# Mutating a nanobody against a zinc-ribbon protein

Our target was a zinc-ribbon domain-containing protein from Lacipirellula limnantheis.

Target sequence: MAAEYYERDGIKYEIHVQTKSGQFAARWTCPVCQTTGGPSRWFHFEKEAIDRNKVSAFIEHHNVFHKAARSAAG

Starting nanobody, numbered sequentially along the chain: EVQLVESGGGLVQAGGFLRLSCELRGSTVDGYLMAWFRQAPGKEREFVAGMGLQTFSREFVKGRFTISRDNAKSTVYLQMSSLKPEDTAIYFCARSKNPNGQVVSLEDFYWGRGTQVTVSS

In silico complex, binder last:
Amino acid sequence: MAAEYYERDGIKYEIHVQTKSGQFAARWTCPVCQTTGGPSRWFHFEKEAIDRNKVSAFIEHHNVFHKAARSAAG
Amino acid sequence: EVQLVESGGGLVQAGGFLRLSCELRGSTVDGYLMAWFRQAPGKEREFVAGMGLQTFSREFVKGRFTISRDNAKSTVYLQMSSLKPEDTAIYFCARSKNPNGQVVSLEDFYWGRGTQVTVSS
């Protein structure tokens, strides 16, 4: 249950990794709007779980709601 | 032409349940970011929950609302439970114009007309 932070445009997204039976899943939290994503499906490698959550947090959430030019317009 | 038709809204008492549906005409839900937004009177439209490569949702709905989809019916759902008066709003369904991983702004969505949800205490 380790949490690590991944920055996009000055915003530190928290990604929590879970392990079970040698497999990995993860979830993420946005510190600005308190959106959470995941948990992902289970992967054999931790990097896969983290990368899935980066796409969800950065591409599908951050780029839509928190790009600098758009975050204040909400 | 892509059309989104929401249904399932109504009046419910606090603690109650509703299931919102959003049917797409003229296209599919598979491969796109689907999302629910809501707008209460005098407030800006706010994101509630989405489903792209995985689900994501606002903290205020954690554990209470579940987004899902039925690709064969071109339909997305919002299952709402433990409803509170502050959930009162018009709920809008949206689908990204571009496939997963290419959405860049709120203007990149097709929008439904909305369905009213009213939660009484």

Every structure here was computed, and every effect on binding was judged from those models rather than measured.

## S57K

We began in the nanobody's CDR2 with S57K, and predicted binding was reduced. S57 had made a backbone-to-backbone hydrogen bond with T36, on a strand of the target. With lysine there, the model could no longer place the nanobody reliably. Lysine has the same backbone groups to offer, so that bond alone did not explain the result. The starting design remained our template, the best design so far and the base for the next variant.

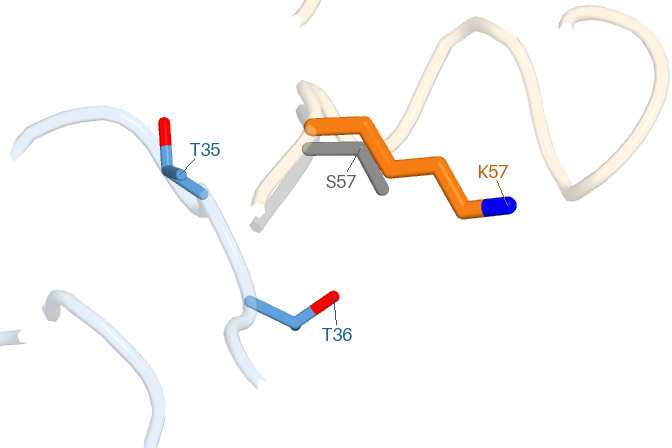
S57K beside target T35 and T36, with the old side chain in gray, the new one in orange and the target's residues in blue. In every panel, a dashed line is a polar contact in that particular model; some don't hold up in repeat predictions, and the text doesn't count them.

## S57Y, R58L, E59S and N100G

This variant combined S57Y, R58L and E59S in CDR2 with N100G in CDR3, and it was less likely to bind, by the model. Consider what those CDR2 residues had been doing. S57 and E59 paired their backbones with target T36 and Q34, while R58 hydrogen-bonded to the backbone of target C33. N100 only grazed target E60. The variant had no dependable bound structure. Disturbing the stretch along the target's strand was a plausible cause, but we could not single out a mutation.

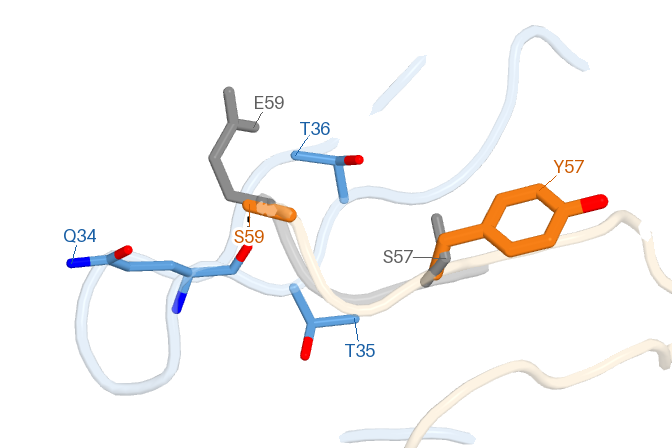
E59S and S57Y with target Q34, T35 and T36.

## G101Y

With G101Y, in CDR3, computed binding went down. The glycine had lain at the fringe of I59 and E60 on the target's helix, and the tyrosine variant found no convincing position on the target. Perhaps the ring lacked room, or the loop needed glycine's flexibility.

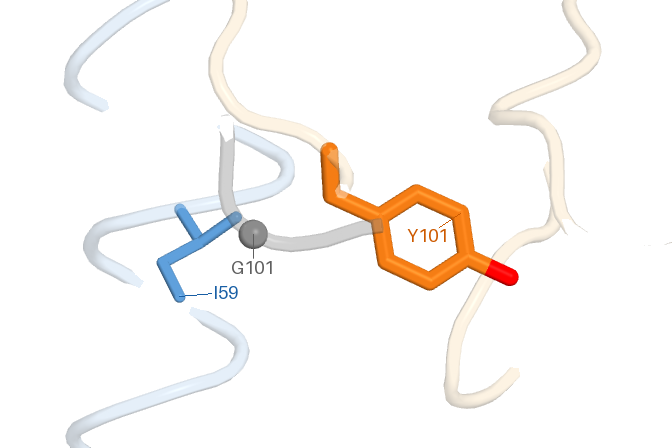
G101Y next to target I59.

## R58F, G101I, S105A and E107P

Together, R58F in CDR2 and G101I, S105A and E107P in CDR3 were predicted to destabilize the complex severely. Among the original residues, R58 had the clearest role, through its bond to target C33. G101 brushed target I59 and E60, S105 brushed N63 and V64, and E107 had no consistent partner. Phenylalanine cannot donate a side-chain hydrogen bond, and isoleucine and proline restrict a loop. Any of these might have left the binding mode as uncertain as it was.

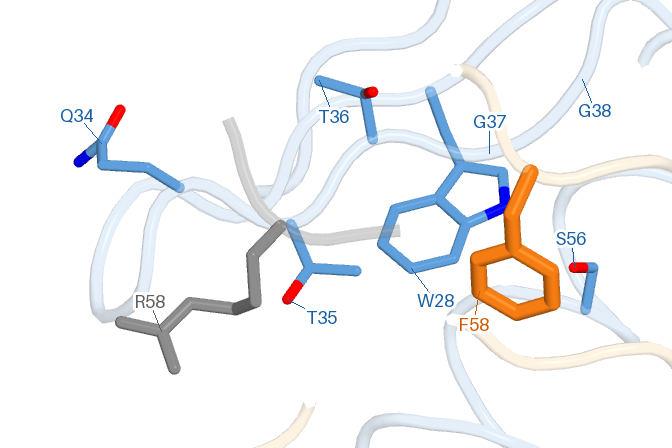
R58F, with the variant overlaid on the earlier design's pose, shown with target W28, Q34 through G38, and S56.

## R58I

R58I, on its own, sharply reduced predicted binding. Arginine's long polar side chain had reached the backbone of C33 in a target loop. Isoleucine is short, branched and nonpolar, and the model gave it no trustworthy complex. Leucine, phenylalanine and isoleucine had now all appeared here in weaker variants, which suggested that this position needed arginine's reach and hydrogen bonding. We kept R58.

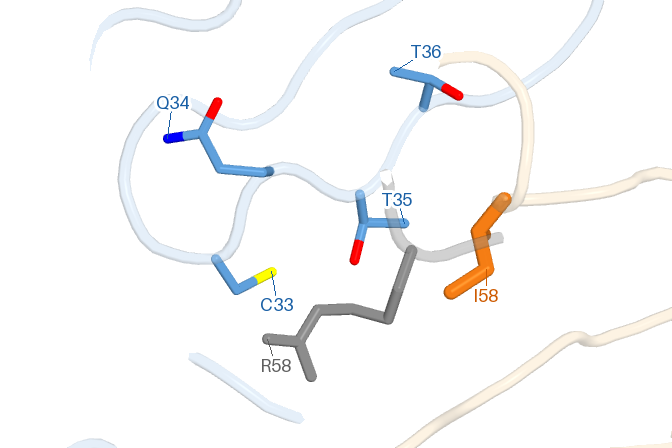
R58I, with the variant overlaid on the earlier design's pose, beside target C33 through T36.

## L33N

Over in CDR1, L33N made the nanobody less likely to bind, by the model. L33 had only skimmed target E60, yet with asparagine the docking became unreliable. So faint a contact explained little; the leucine may have helped support the nanobody's own loops.

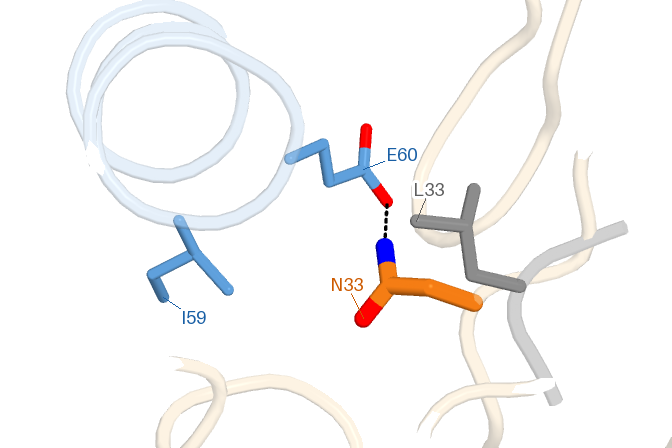
L33N near target I59 and E60.

## L53F

Predicted binding was essentially unchanged by L53F, in CDR2. Leucine had rested against R52 and V55 on the target's helix, while its backbone hydrogen-bonded to E60. Phenylalanine did the same things. Apparently this patch accepted either hydrophobic side chain, with no reward for extra size, and the template kept leucine.

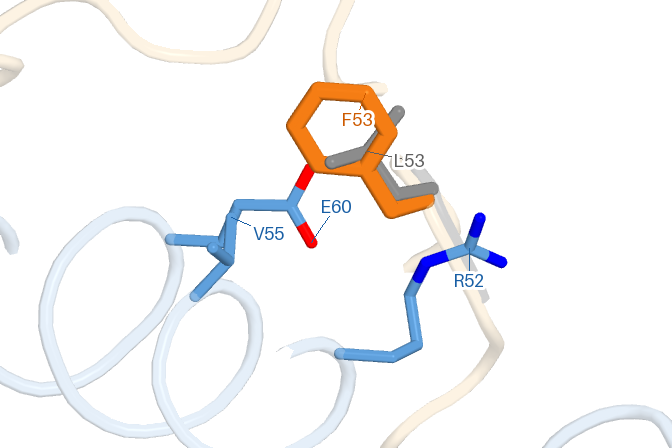
L53F with target R52, V55 and E60.

## F109D

Computed binding fell with F109D, in CDR3. The phenylalanine had leaned on target V64, a nonpolar partner for a nonpolar ring. Aspartate put a small, charged group in its place, probably a poor fit for those surroundings, and no reliable complex emerged.

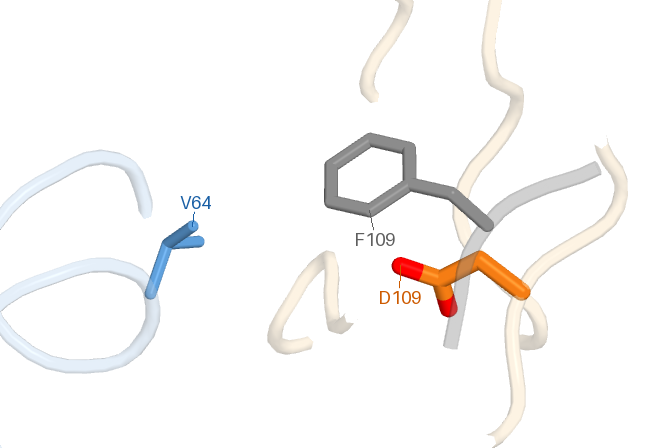
F109D beside target V64.

## F109Y

The more conservative F109Y also reduced predicted binding. Tyrosine kept the ring that had met target V64 and added only a hydroxyl, but the nanobody's placement again became uncertain. An aromatic ring was evidently not enough. The position may have been sensitive to polarity, to size, or to both.

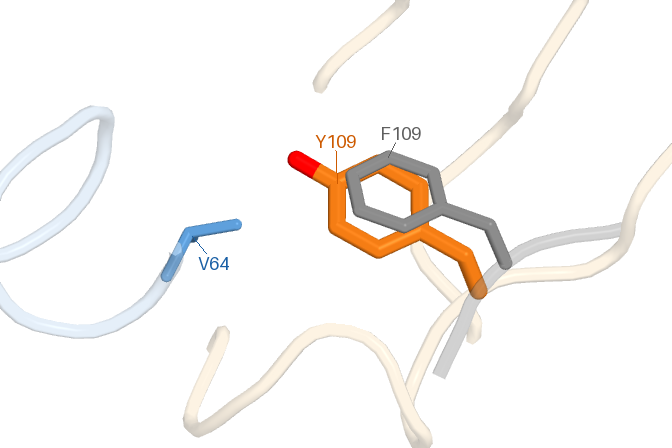
F109Y beside target V64.

## G52A

G52A, in CDR2, was predicted to destabilize the complex. G52 had only marginal contact with target E60, and adding a methyl group left the model without a settled arrangement. My inference is that space or backbone shape mattered here, immediately next to the nanobody's L53. We were still working from the starting design.

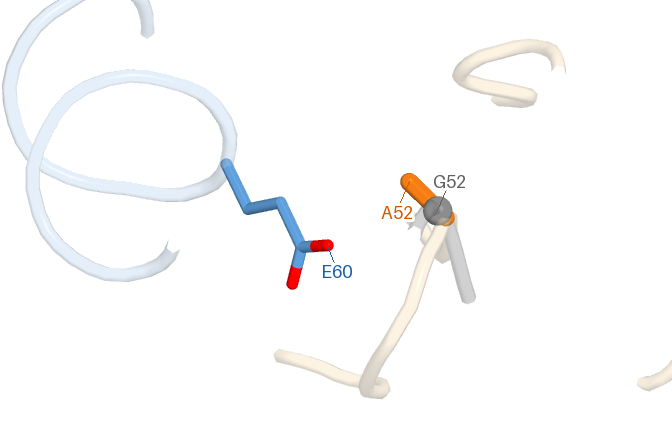
G52A near target E60.

## Q54L, F56Y, S57K and V104N

Next came Q54L, F56Y and S57K in CDR2, with V104N in CDR3. Predicted binding improved, and this variant became the template.

Q54 had touched target G38 and S56 and hydrogen-bonded to N53. Leucine gave up that bond but lay across a broader surface, formed by G37, G38, S40, N53 and S56. Glycines leave the backbone exposed, so a nonpolar side chain can settle close to it. F56 had sat against target W28, T35, E60 and H61. Tyrosine kept W28 and E60, traded the others for G37 and S56, and added a hydrogen bond to E60, whose carboxylate is a natural partner for a hydroxyl.

In CDR3, V104 had merely skirted target N63, V64, K67 and R70, whereas asparagine hydrogen-bonded to K67. Elsewhere, the nanobody's L53 gained a backbone bond to target R52 and contact with S56 and I59, while its F109 lost contact with V64.

Notice that K57 kept the backbone bond to target T36. The mutation that had lowered computed binding alone was tolerated in this company, so its effect seemed to depend on context. No single mutation could claim the gain.

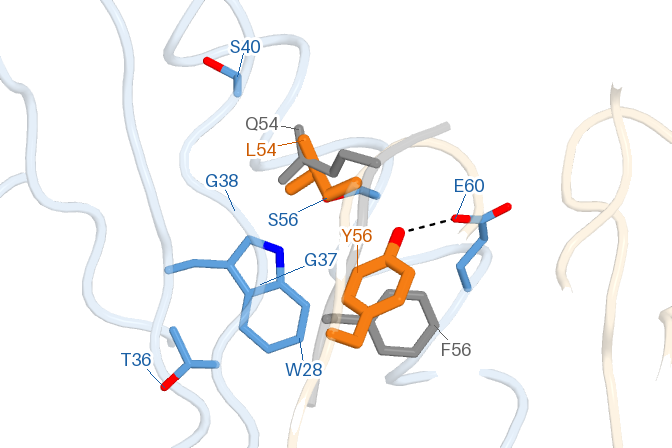
Q54L and F56Y among target W28, T36, G37, G38, S40, S56 and E60.

## N104A

On the new template, N104A left computed binding about where it was. The hydrogen bond to target K67 disappeared, and alanine made only glancing contact with N63 and V64. That bond therefore seemed to contribute little, as is common for polar contacts that compete with water. The template retained N104.

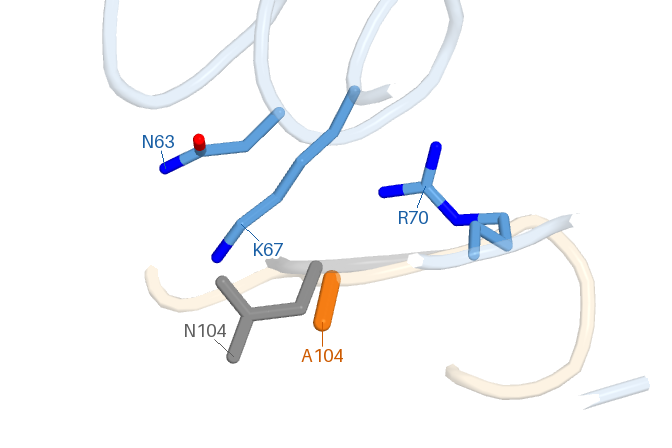
N104A with target N63, K67 and R70.

## Q102A

Q102A, also in CDR3, was predicted to stabilize the complex. Glutamine had found no lasting partner on the target, but alanine nestled against I59 on the helix. A methyl group suits that hydrophobic side chain, and its small size probably let the loop sit close. We carried A102 forward.

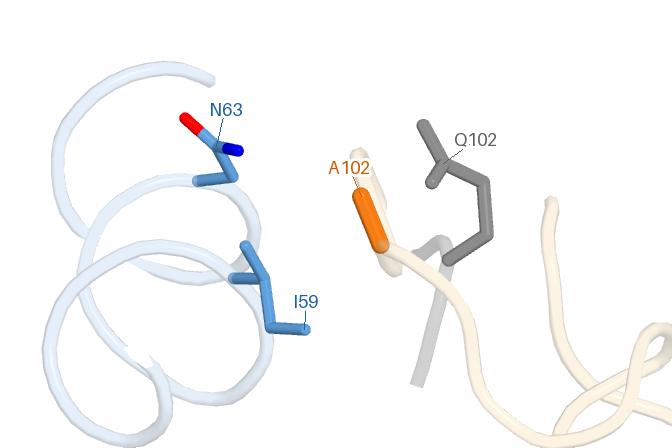
Q102A with target I59 and N63.

## Y56F, K57S, G101N and A102Q

This variant restored three starting residues, through Y56F, K57S and A102Q, and added G101N. Computed binding went down. F56 lost tyrosine's hydrogen bond to target E60 and returned to its old contacts, including T35 and H61. S57 held the same backbone bond to T36 as lysine had. Q102 gave up the contact with target I59, and the nanobody's L53 lost its backbone bond to R52 and its contact with S56 and I59.

There were gains too: N101 met target E60, L53 leaned on R52, R58 on C33 and F109 on V64. They evidently did not compensate. The result agreed with the benefit of A102, though it could not separate the four mutations, and the template stood.

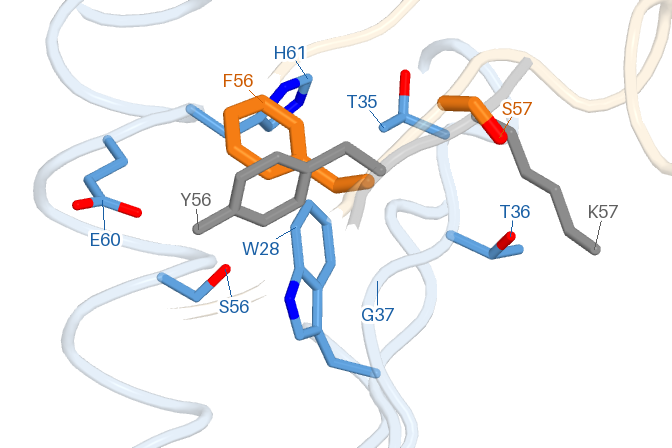
Y56F and K57S with target W28, T35, T36, G37, S56, E60 and H61.

## S105G

With S105G, in CDR3, the nanobody was more likely to bind, by the model. Serine had hovered at the edge of target N63 and V64. Glycine formed a backbone-to-backbone hydrogen bond with N63, and the nanobody's F109 regained its contact with V64. Removing the side chain probably let the backbone turn toward the helix. This variant became the template.

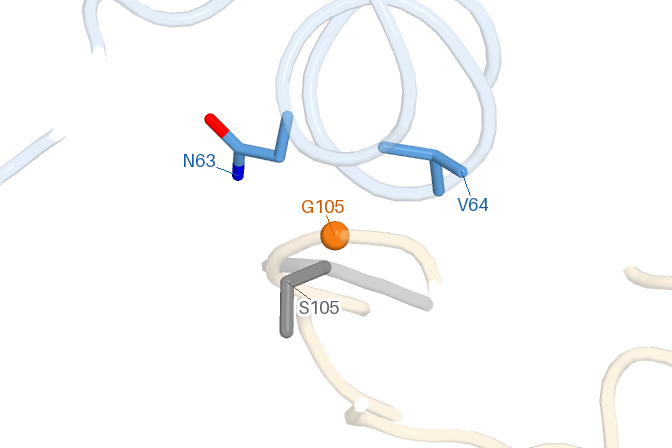
S105G beside target N63 and V64.

## F109W

F109W caused a large drop in predicted binding. Phenylalanine had been resting on target V64, and with the bulkier tryptophan the model could not settle on a complex. Aspartate, tyrosine and tryptophan had each fared worse, suggesting a need for phenylalanine's particular shape and nonpolar character. Its contact with V64 had been absent from an improved variant, so it may also have served to support CDR3.

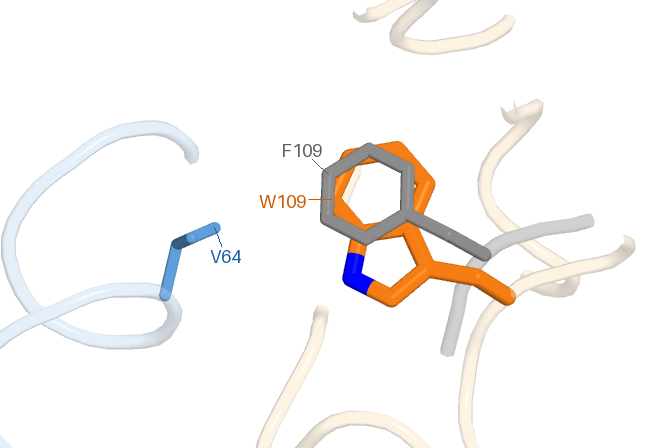
F109W beside target V64.

## The resulting design and what the target asked for

The best design carried Q54L, F56Y, S57K, Q102A, V104N and S105G. Its predicted binding was greatly improved over the start, and its interface was modelled with confidence.

Final sequence: EVQLVESGGGLVQAGGFLRLSCELRGSTVDGYLMAWFRQAPGKEREFVAGMGLLTYKREFVKGRFTISRDNAKSTVYLQMSSLKPEDTAIYFCARSKNPNGAVNGLEDFYWGRGTQVTVSS

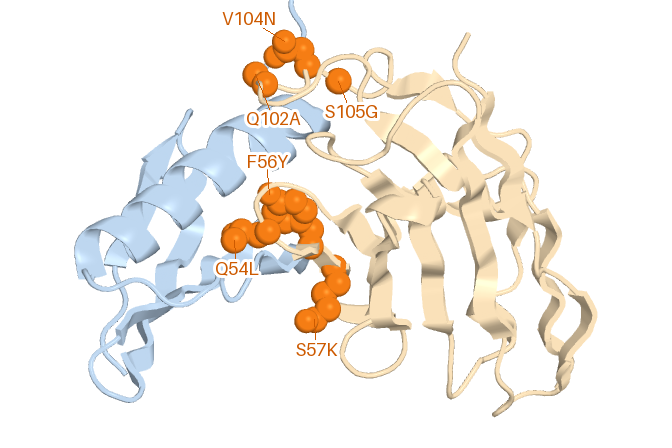
The whole final complex, with the target in pale blue, the nanobody in pale orange and the side chains that differ from the start as orange spheres.

So what did the predictions favor? Along the target's strand and adjoining loops, they favored backbone pairing, from nanobody T55, K57 and E59 to target G38, T36 and Q34, with arginine at nanobody position 58 reaching C33. Between strand and helix, the preferred combination had nanobody L54 over target G37 and G38, and Y56 against W28 and bonded to E60, although neither mutation was tested alone. Position 53 took either leucine or phenylalanine against the helix.

In CDR3, the predictions favored small residues close to that helix: alanine at 102 against target I59, and glycine at 105 bonding to N63. Between them, V103 met V64 and made backbone bonds to I59 and V64, while 104 accepted asparagine or alanine. Nanobody F109 covered target V64, and framework F37 and F47, never varied, covered target F65.

The changes to avoid, by the model, were hydrophobic replacements for the nanobody's R58, larger residues at G52 or G101, asparagine at L33, and a charged, more polar or bulkier substitute for F109.